# Nanobody substitutions against an ArsR-family regulator

An isoleucine projects from a helix of the target into a cluster of aromatic and small side chains on the nanobody. The target is an ArsR-family DNA-binding transcriptional regulator from Bacteroidota. All structures and binding effects described here are computed, not measured.

Target sequence: MDVFQAIADPTRRQIISLLANASLPVNAVAHNFDMTRPAISKHLRILTKCGLVTIRKEGRERYCTVVLSQLAAIGHWVIQYQHFWTDVPDPAAYRRPTYKRRKDDQ

Starting nanobody: QWQLVESGGGLVQAGGSLRLSCTASGFDISGALMGWYRQTAGNEREWVAFILNNGSPAYADSVKGRFTISRDNAKNTVYLQMNSLKPEDTAVYYCAALDFSTLRASWGQGTPVTVSS

Co-folded model of the target and the binder:
Amino acid sequence: MDVFQAIADPTRRQIISLLANASLPVNAVAHNFDMTRPAISKHLRILTKCGLVTIRKEGRERYCTVVLSQLAAIGHWVIQYQHFWTDVPDPAAYRRPTYKRRKDDQ
Amino acid sequence: QWQLVESGGGLVQAGGSLRLSCTASGFDISGALMGWYRQTAGNEREWVAFILNNGSPAYADSVKGRFTISRDNAKNTVYLQMNSLKPEDTAVYYCAALDFSTLRASWGQGTPVTVSS
Repeated sequence: MDVFQAIADPTRRQIISLLANASLPVNAVAHNFDMTRPAISKHLRILTKCGLVTIRKEGRERYCTVVLSQLAAIGHWVIQYQHFWTDVPDPAAYRRPTYKRRKDDQ
Repeated sequence: QWQLVESGGGLVQAGGSLRLSCTASGFDISGALMGWYRQTAGNEREWVAFILNNGSPAYADSVKGRFTISRDNAKNTVYLQMNSLKPEDTAVYYCAALDFSTLRASWGQGTPVTVSS
């Protein structure tokens, strides 16, 4: 799973935001969400496999840390594209929009 | 609404230094990835630097070792210290903010920097 597929999930984005403040043990990450521990661990595995998070053992705990270089690359892409979208109509033809974008009524 | 206002740009000779500031209003930068971009006429905005909430920075290769990004969350302000400036650093410099949980981003209006030889 590539990095952009990984961050499409709002929970995974919230996990990244939490970890951007500090490295945390897996249990501390889980405590911040109204989800089961297996569900949070599944998200953490996805983030680790795509290189956004590393997990290291320190004593009995497993600490989660965001990888700054990967986060910066995503941030660059998002910030750059949001600028284009606000100033210019969506050039969907160049992005090959084979998936219909869901149109929210909002 | 999110607002970012840059300041500190101007004219400087090659080899000189400038310090840019970016002050946010309408949101708290402590929860955001903050960054600087620059743009010359006719070109896309070029990434310069990012700084995480915890103070960890990242830089483009073209500025590494010369530029330093920092943040003062109490003043809701991000800084870019630019040393050893070159004519190729001439650009309009933009502050950017990204809340990663929502993917909401904002840009400032830009502050021009001119480096003369």

Numbering runs sequentially along each chain, without an antibody scheme. The isoleucine is target Ile79, which shares its helix with Leu71, Ile74, His76 and Gln82. A second target helix carries Arg13, Ile16, Ser17, Ala20 and Asn21. The binder meets them with its framework and its loops CDR2 and CDR3. The starting design is the first running best.

Trial 1. Leu52Asp+Leu103Ile changes a CDR2 leucine resting on target Leu68 and Leu71, and a CDR3 leucine against target Arg13 and Val78. The variant ranks lower and has no reliable modelled placement. A carboxylate beside two leucines is a plausible cost, though it cannot be separated from the altered branching at 103.

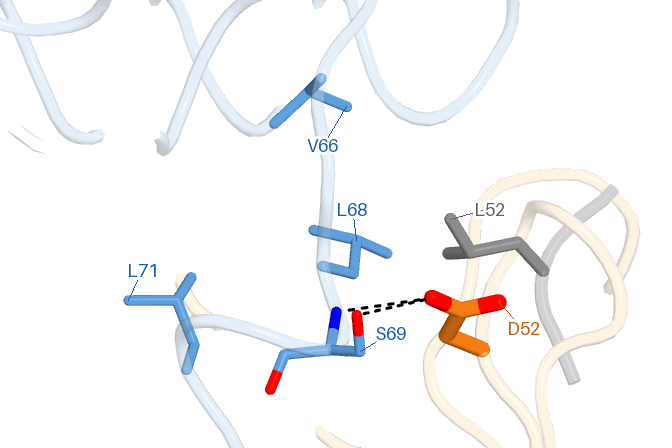
Leu52Asp, with the old side chain in gray, the new one in orange, and target Val66, Leu68, Ser69 and Leu71 in blue. These views use one predicted model apiece and draw its polar contacts as dashes; the text counts only contacts that most of the models share.

Trial 2. Ser101Glu replaces a CDR3 serine that makes backbone hydrogen bonds with target Arg13 and Ser17. The ranking is about the same, so serine stays. Glutamate keeps the Arg13 bond, loses the other, and lies against target Gln14 and Ser17. The gains and losses may simply cancel.

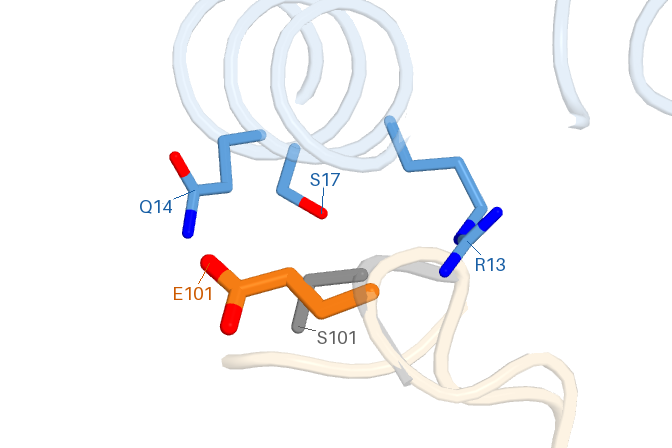
Ser101Glu beside target Arg13, Gln14 and Ser17.

Trial 3. Phe100Pro+Ser101His alters that serine and its neighbour, whose ring sits among target Ile7, Ile16, Leu71 and Ile74. The pair is predicted to diminish binding sharply. The new contacts are uncertain. Proline removes the ring from a hydrophobic pocket and constrains the loop backbone, a likely penalty, although histidine may contribute.

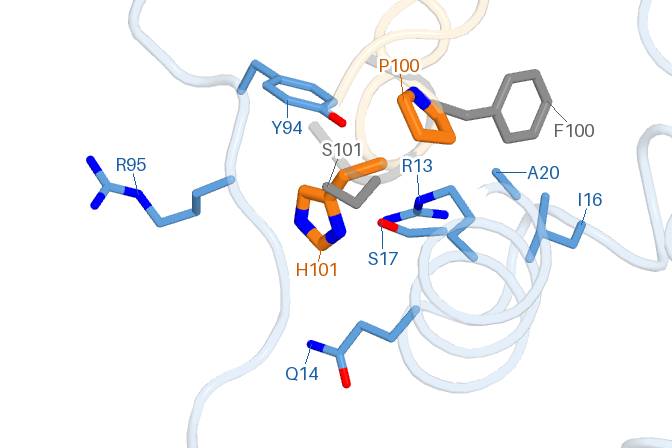
Phe100Pro+Ser101His with target residues including Arg13, Ile16, Ser17 and Ala20.

Trial 4. Phe50Met+Asn54Phe acts on CDR2, where Phe50 covers target Ala72, Gly75, His76 and Ile79, and Asn54 touches target Asn21. The modelled interaction is essentially unchanged, and neither substitution is kept. Met50 retains only Ala72, while Phe54 spreads across target Ala20, Asn21, Ala22, Thr65 and Val66. Binder Leu52 also picks up Ala20 as Asn53 leaves it. New packing at 54 may offset the loss at 50.

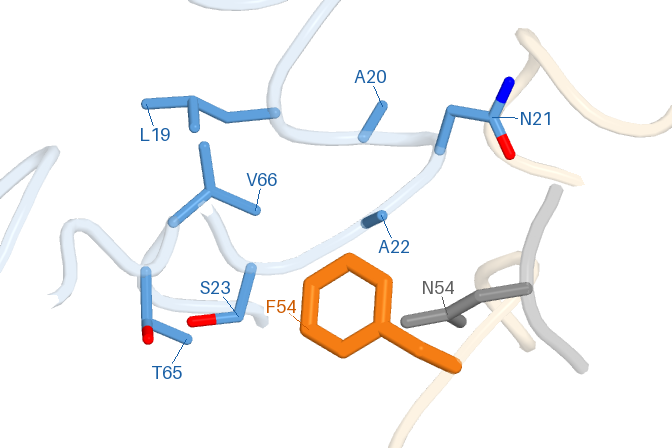
Asn54Phe with target Leu19 through Ser23, Thr65 and Val66.

Trial 5. Leu33His+Leu52Phe replaces a CDR1 leucine that grazes target Leu71 and Gly75, along with the leucine on target Leu68 and Leu71. This design ranks far lower, and its placement is unresolved. Two rigid rings near Leu71 could crowd the interface, but either might be responsible.

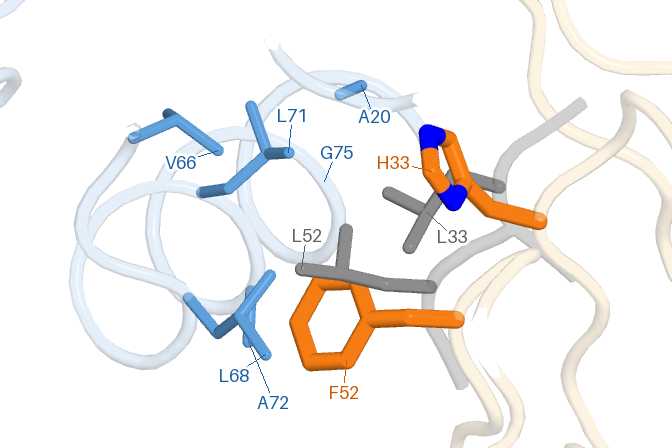
Leu33His+Leu52Phe with target Ala20, Val66, Leu68, Leu71, Ala72 and Gly75.

Trial 6. Asn53Asp changes a CDR2 residue that touches target Ala20 and hydrogen-bonds to target Asn21. The modelled interaction gets weaker, with no dependable structure to inspect. Aspartate has nearly the same shape, so the cost probably comes from its charge or from losing the amide's hydrogen-bond donor.

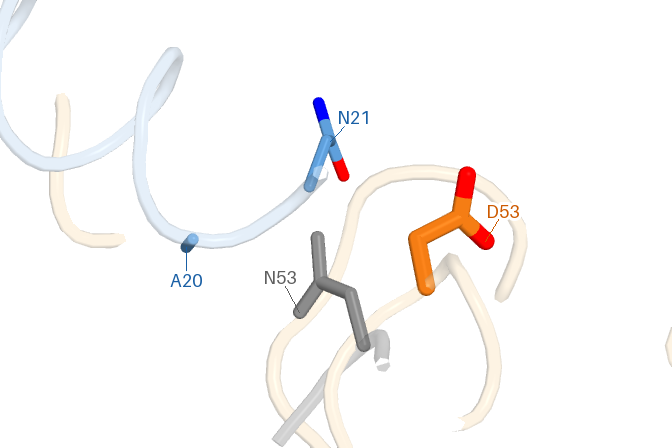
Asn53Asp beside target Ala20 and Asn21.

Trial 7. Ala105Gln lengthens a CDR3 side chain tucked against target Ile79 and Gln82. It is predicted to diminish binding. The complex is too uncertain to show contacts, but a space suited to a methyl group may accommodate glutamine poorly.

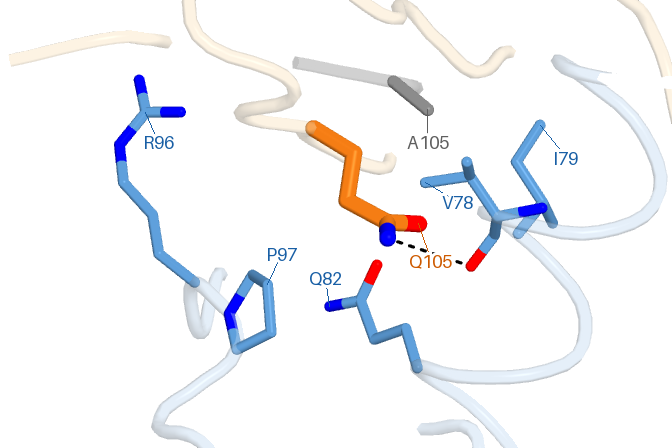
Ala105Gln with target residues including Val78, Ile79 and Gln82.

Trial 8. Leu52Trp+Leu103Lys changes the leucine on target Leu68 and Leu71 and the one on target Arg13 and Val78. The result ranks far lower and yields no trustworthy arrangement. Tryptophan may be too bulky, and lysine would bring positive charge near the arginine. Their separate effects are unknown.

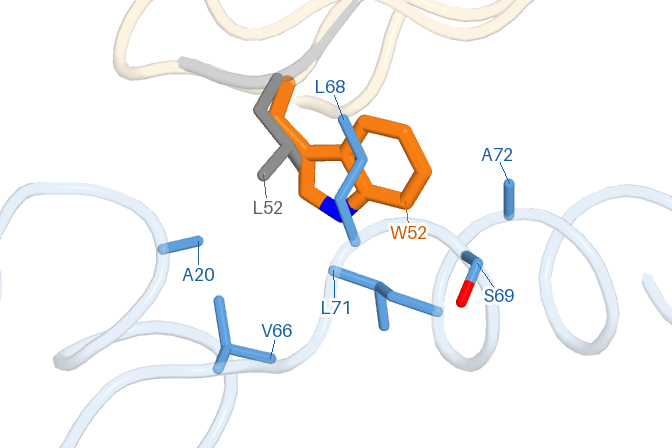
Leu52Trp laid onto the earlier design's pose, with target residues including Leu68, Leu71 and Ala72.

Trial 9. Asn53Gly removes the side chain from the residue contacting target Ala20 and Asn21. The modelled interaction gets much stronger, and this variant becomes the running best. Gly53 forms a backbone-to-backbone hydrogen bond with Ala20. Binder Phe100 trades target Ile74 for Ser17, and binder Tyr37 loses its packing against target His76. Glycine is small and can adopt unusual backbone angles, which probably lets the two main chains approach and pair.

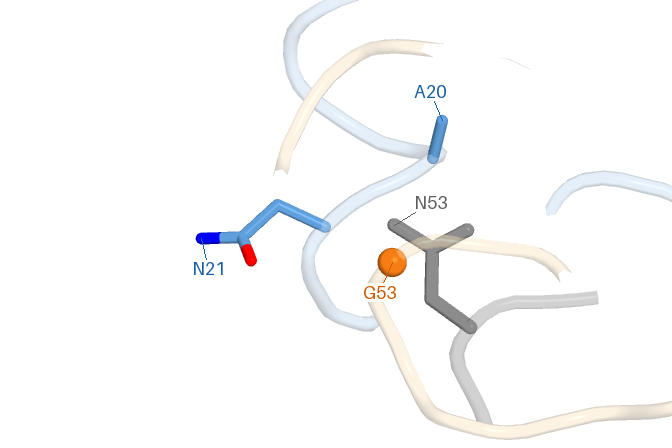
Asn53Gly beside target Ala20 and Asn21.

Trial 10. Leu103Asn+Ser106Asn alters CDR3, where Leu103 now lies against target Ile7 and Arg13, and Ser106 only brushes target Gln82. Predicted binding is greatly diminished, and the binder cannot be placed reliably. Asparagine is likely a poor stand-in for leucine's nonpolar surface, though an effect at 106 cannot be excluded.

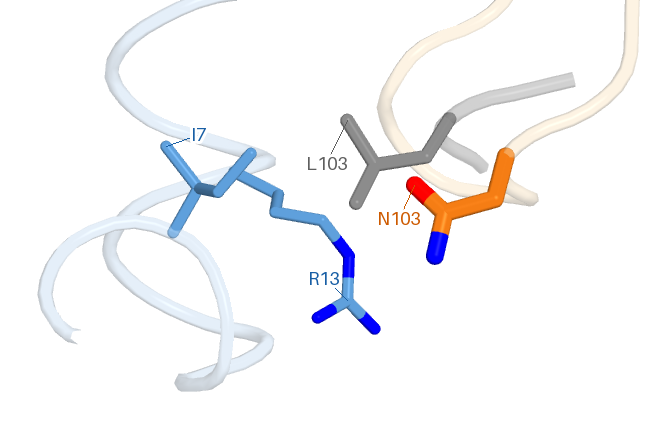
Leu103Asn beside target Ile7 and Arg13.

Trial 11. Pro57Thr+Phe100Trp changes a CDR2 proline that skims target Leu68 and the ring now among target Ile16, Ser17, Ala20 and Leu71. The pair is predicted to boost binding, and both join Gly53 in the running best. Trp100 contacts target Ile16, Ser17, Leu71 and Ile74, while Thr57 remains peripheral. Binder Asn54 gains a main-chain hydrogen bond with target Asn21 and contact with Ala22, and binder Ser56 settles on Leu68. The larger ring may fill the pocket better, and removing proline may relax CDR2, so neither earns sole credit.

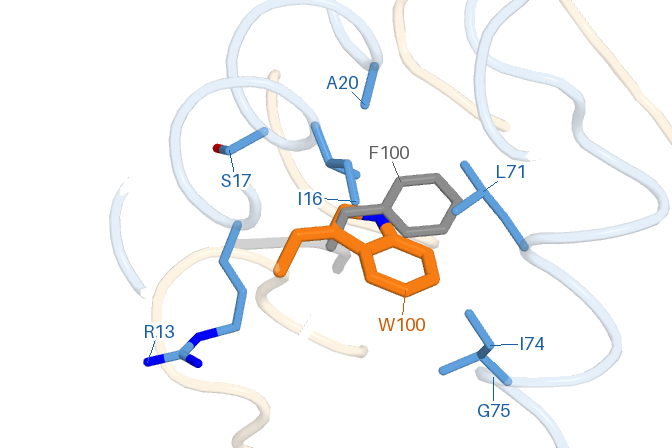
Phe100Trp with target residues including Ile16, Ser17, Ala20, Leu71 and Ile74.

Trial 12. Ala105Tyr replaces the alanine against target Ile79 and Gln82, which now also has a backbone hydrogen bond to Gln82. The variant ranks lower. Tyrosine touches both residues, but the hydrogen bond disappears and the binder shifts, parting its Trp47 from target His76 and its Asn54 from target Ala22. As with glutamine, limited room is the likely explanation.

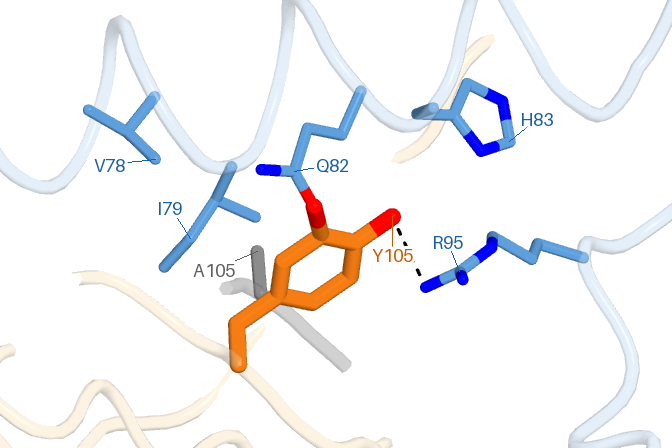
Ala105Tyr with target Val78, Ile79, Gln82, His83 and Arg95.

Trial 13. Phe50Asn+Gly53Ser changes the ring over target Ala72, His76 and Ile79 and the glycine bonded to target Ala20. The modelled interaction gets much weaker. Asn50 hardly reaches Ala72, and Ser53 touches target Ala20 and Asn21 without the main-chain bond. The binder shifts onto target Gly75, its Asn54 losing the Asn21 bond and Ala22 contact, and its Ala58 leaving target Leu68. Lost aromatic packing and disturbed backbone pairing could both matter.

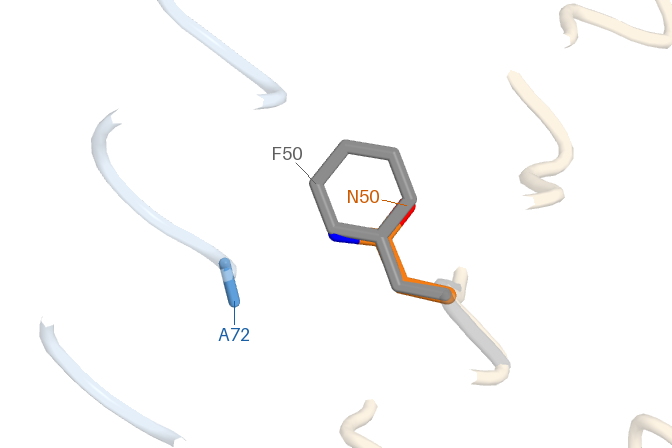
Phe50Asn beside target Ala72, with the old binder laid onto the new pose.

Trial 14. Trp100Glu+Ala105Lys replaces the ring among target Ile16, Ser17, Leu71 and Ile74 and the alanine by target Ile79 and Gln82. The design ranks far lower, with no well-defined complex. Burying glutamate in a nonpolar pocket would be costly, and lysine may crowd position 105, as glutamine and tyrosine appear to.

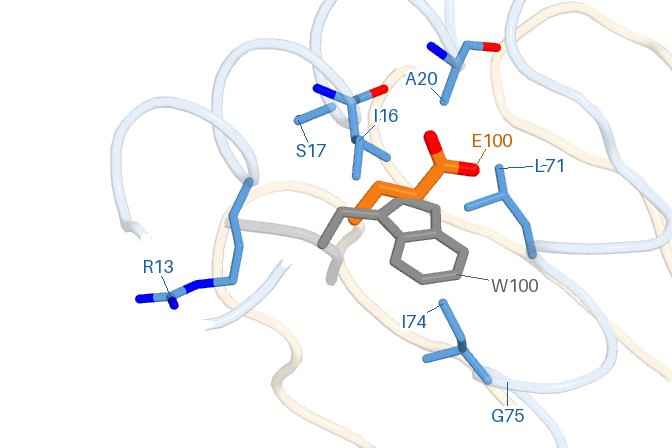
Trp100Glu laid onto the earlier design's pose, with target residues including Ile16, Ser17, Leu71 and Ile74.

Trial 15. Asn54Ile alters a residue that pairs its backbone with target Ala20 and Asn21 and touches Ala22. The substitution is predicted to diminish binding. Isoleucine contacts target Asn21, Ala22 and Ser23 but keeps only the Ala20 bond, and binder Trp47 loses target His76. Branching next to the backbone may disfavor the loop shape needed for pairing.

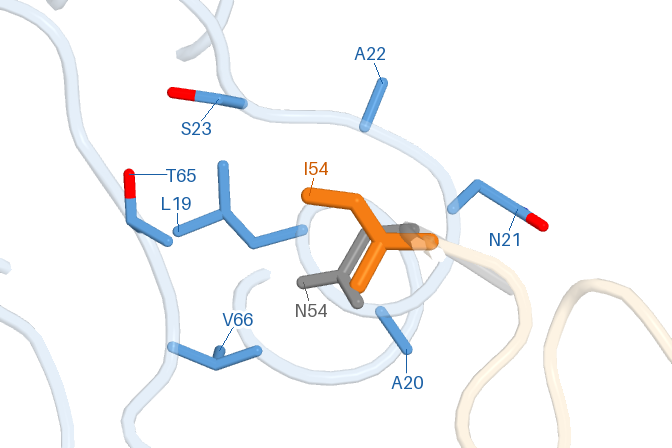
Asn54Ile with target Leu19 through Ser23, Thr65 and Val66.

Trial 16. Asn54Trp+Leu103Val changes the same asparagine, along target Ala20 to Ala22, and the leucine on target Ile7 and Arg13. It ranks far lower than the running best. Trp54 keeps the backbone pairing, adds a hydrogen bond to the backbone of target Leu19, and lies across Ala20 to Ala22 and Thr65. Val103 keeps Arg13, exchanges Ile7 for target Val78, and gains a backbone hydrogen bond to target Gln82. These contacts do not explain the drop.

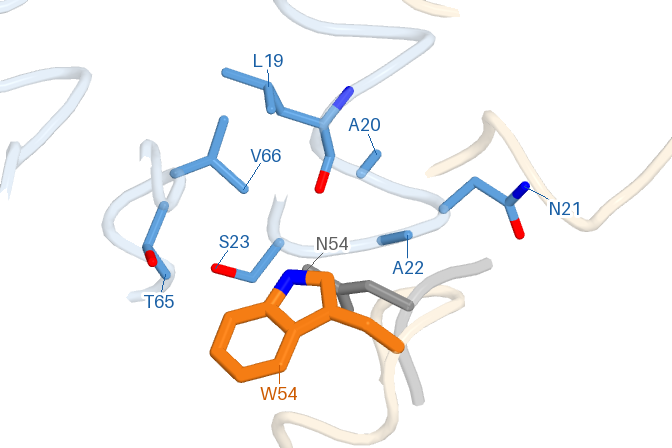
Asn54Trp with target Leu19 through Ser23, Thr65 and Val66.

The best design overall is Asn53Gly+Pro57Thr+Phe100Trp, which ranks far higher than the start and has a confidently modelled interface.

Final nanobody: QWQLVESGGGLVQAGGSLRLSCTASGFDISGALMGWYRQTAGNEREWVAFILGNGSTAYADSVKGRFTISRDNAKNTVYLQMNSLKPEDTAVYYCAALDWSTLRASWGQGTPVTVSS

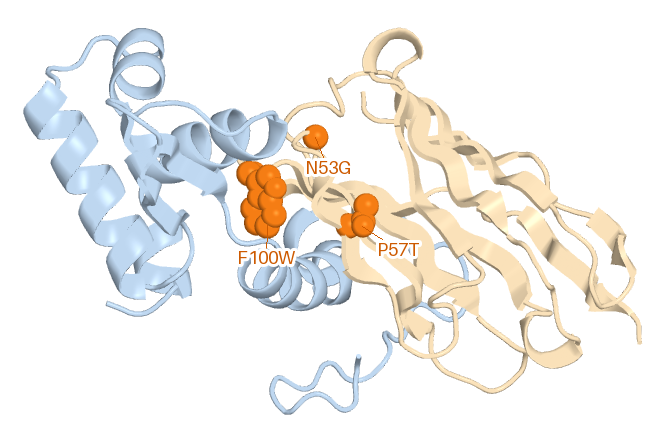
The final complex, with the target in pale blue, the binder in pale orange, and Asn53Gly+Pro57Thr+Phe100Trp as orange spheres.

The predictions favor a binder that covers the target's nonpolar helical surface and pairs with its backbone at Ala20 and Asn21. Glycine at binder position 53 has the clearest support, and asparagine at 54 is preferred to isoleucine. Position 100 suits a large aromatic side chain between target Ile16, Leu71 and Ile74, with tryptophan ranking highest when accompanied by Thr57. Position 105 is best kept small, while 101 tolerates serine or glutamate.

Binder Tyr37, Trp47, Phe50 and Trp107 surround target His76 and Ile79 in the model. Leucine appears to suit both 52, against target Leu68 and Leu71, and 103, against target Ile7 and Arg13, although neither is varied alone. The predictions argue against charge on the nonpolar patches, bulk at 105, and substitutions that disturb CDR2's backbone pairing, even when they add contacts.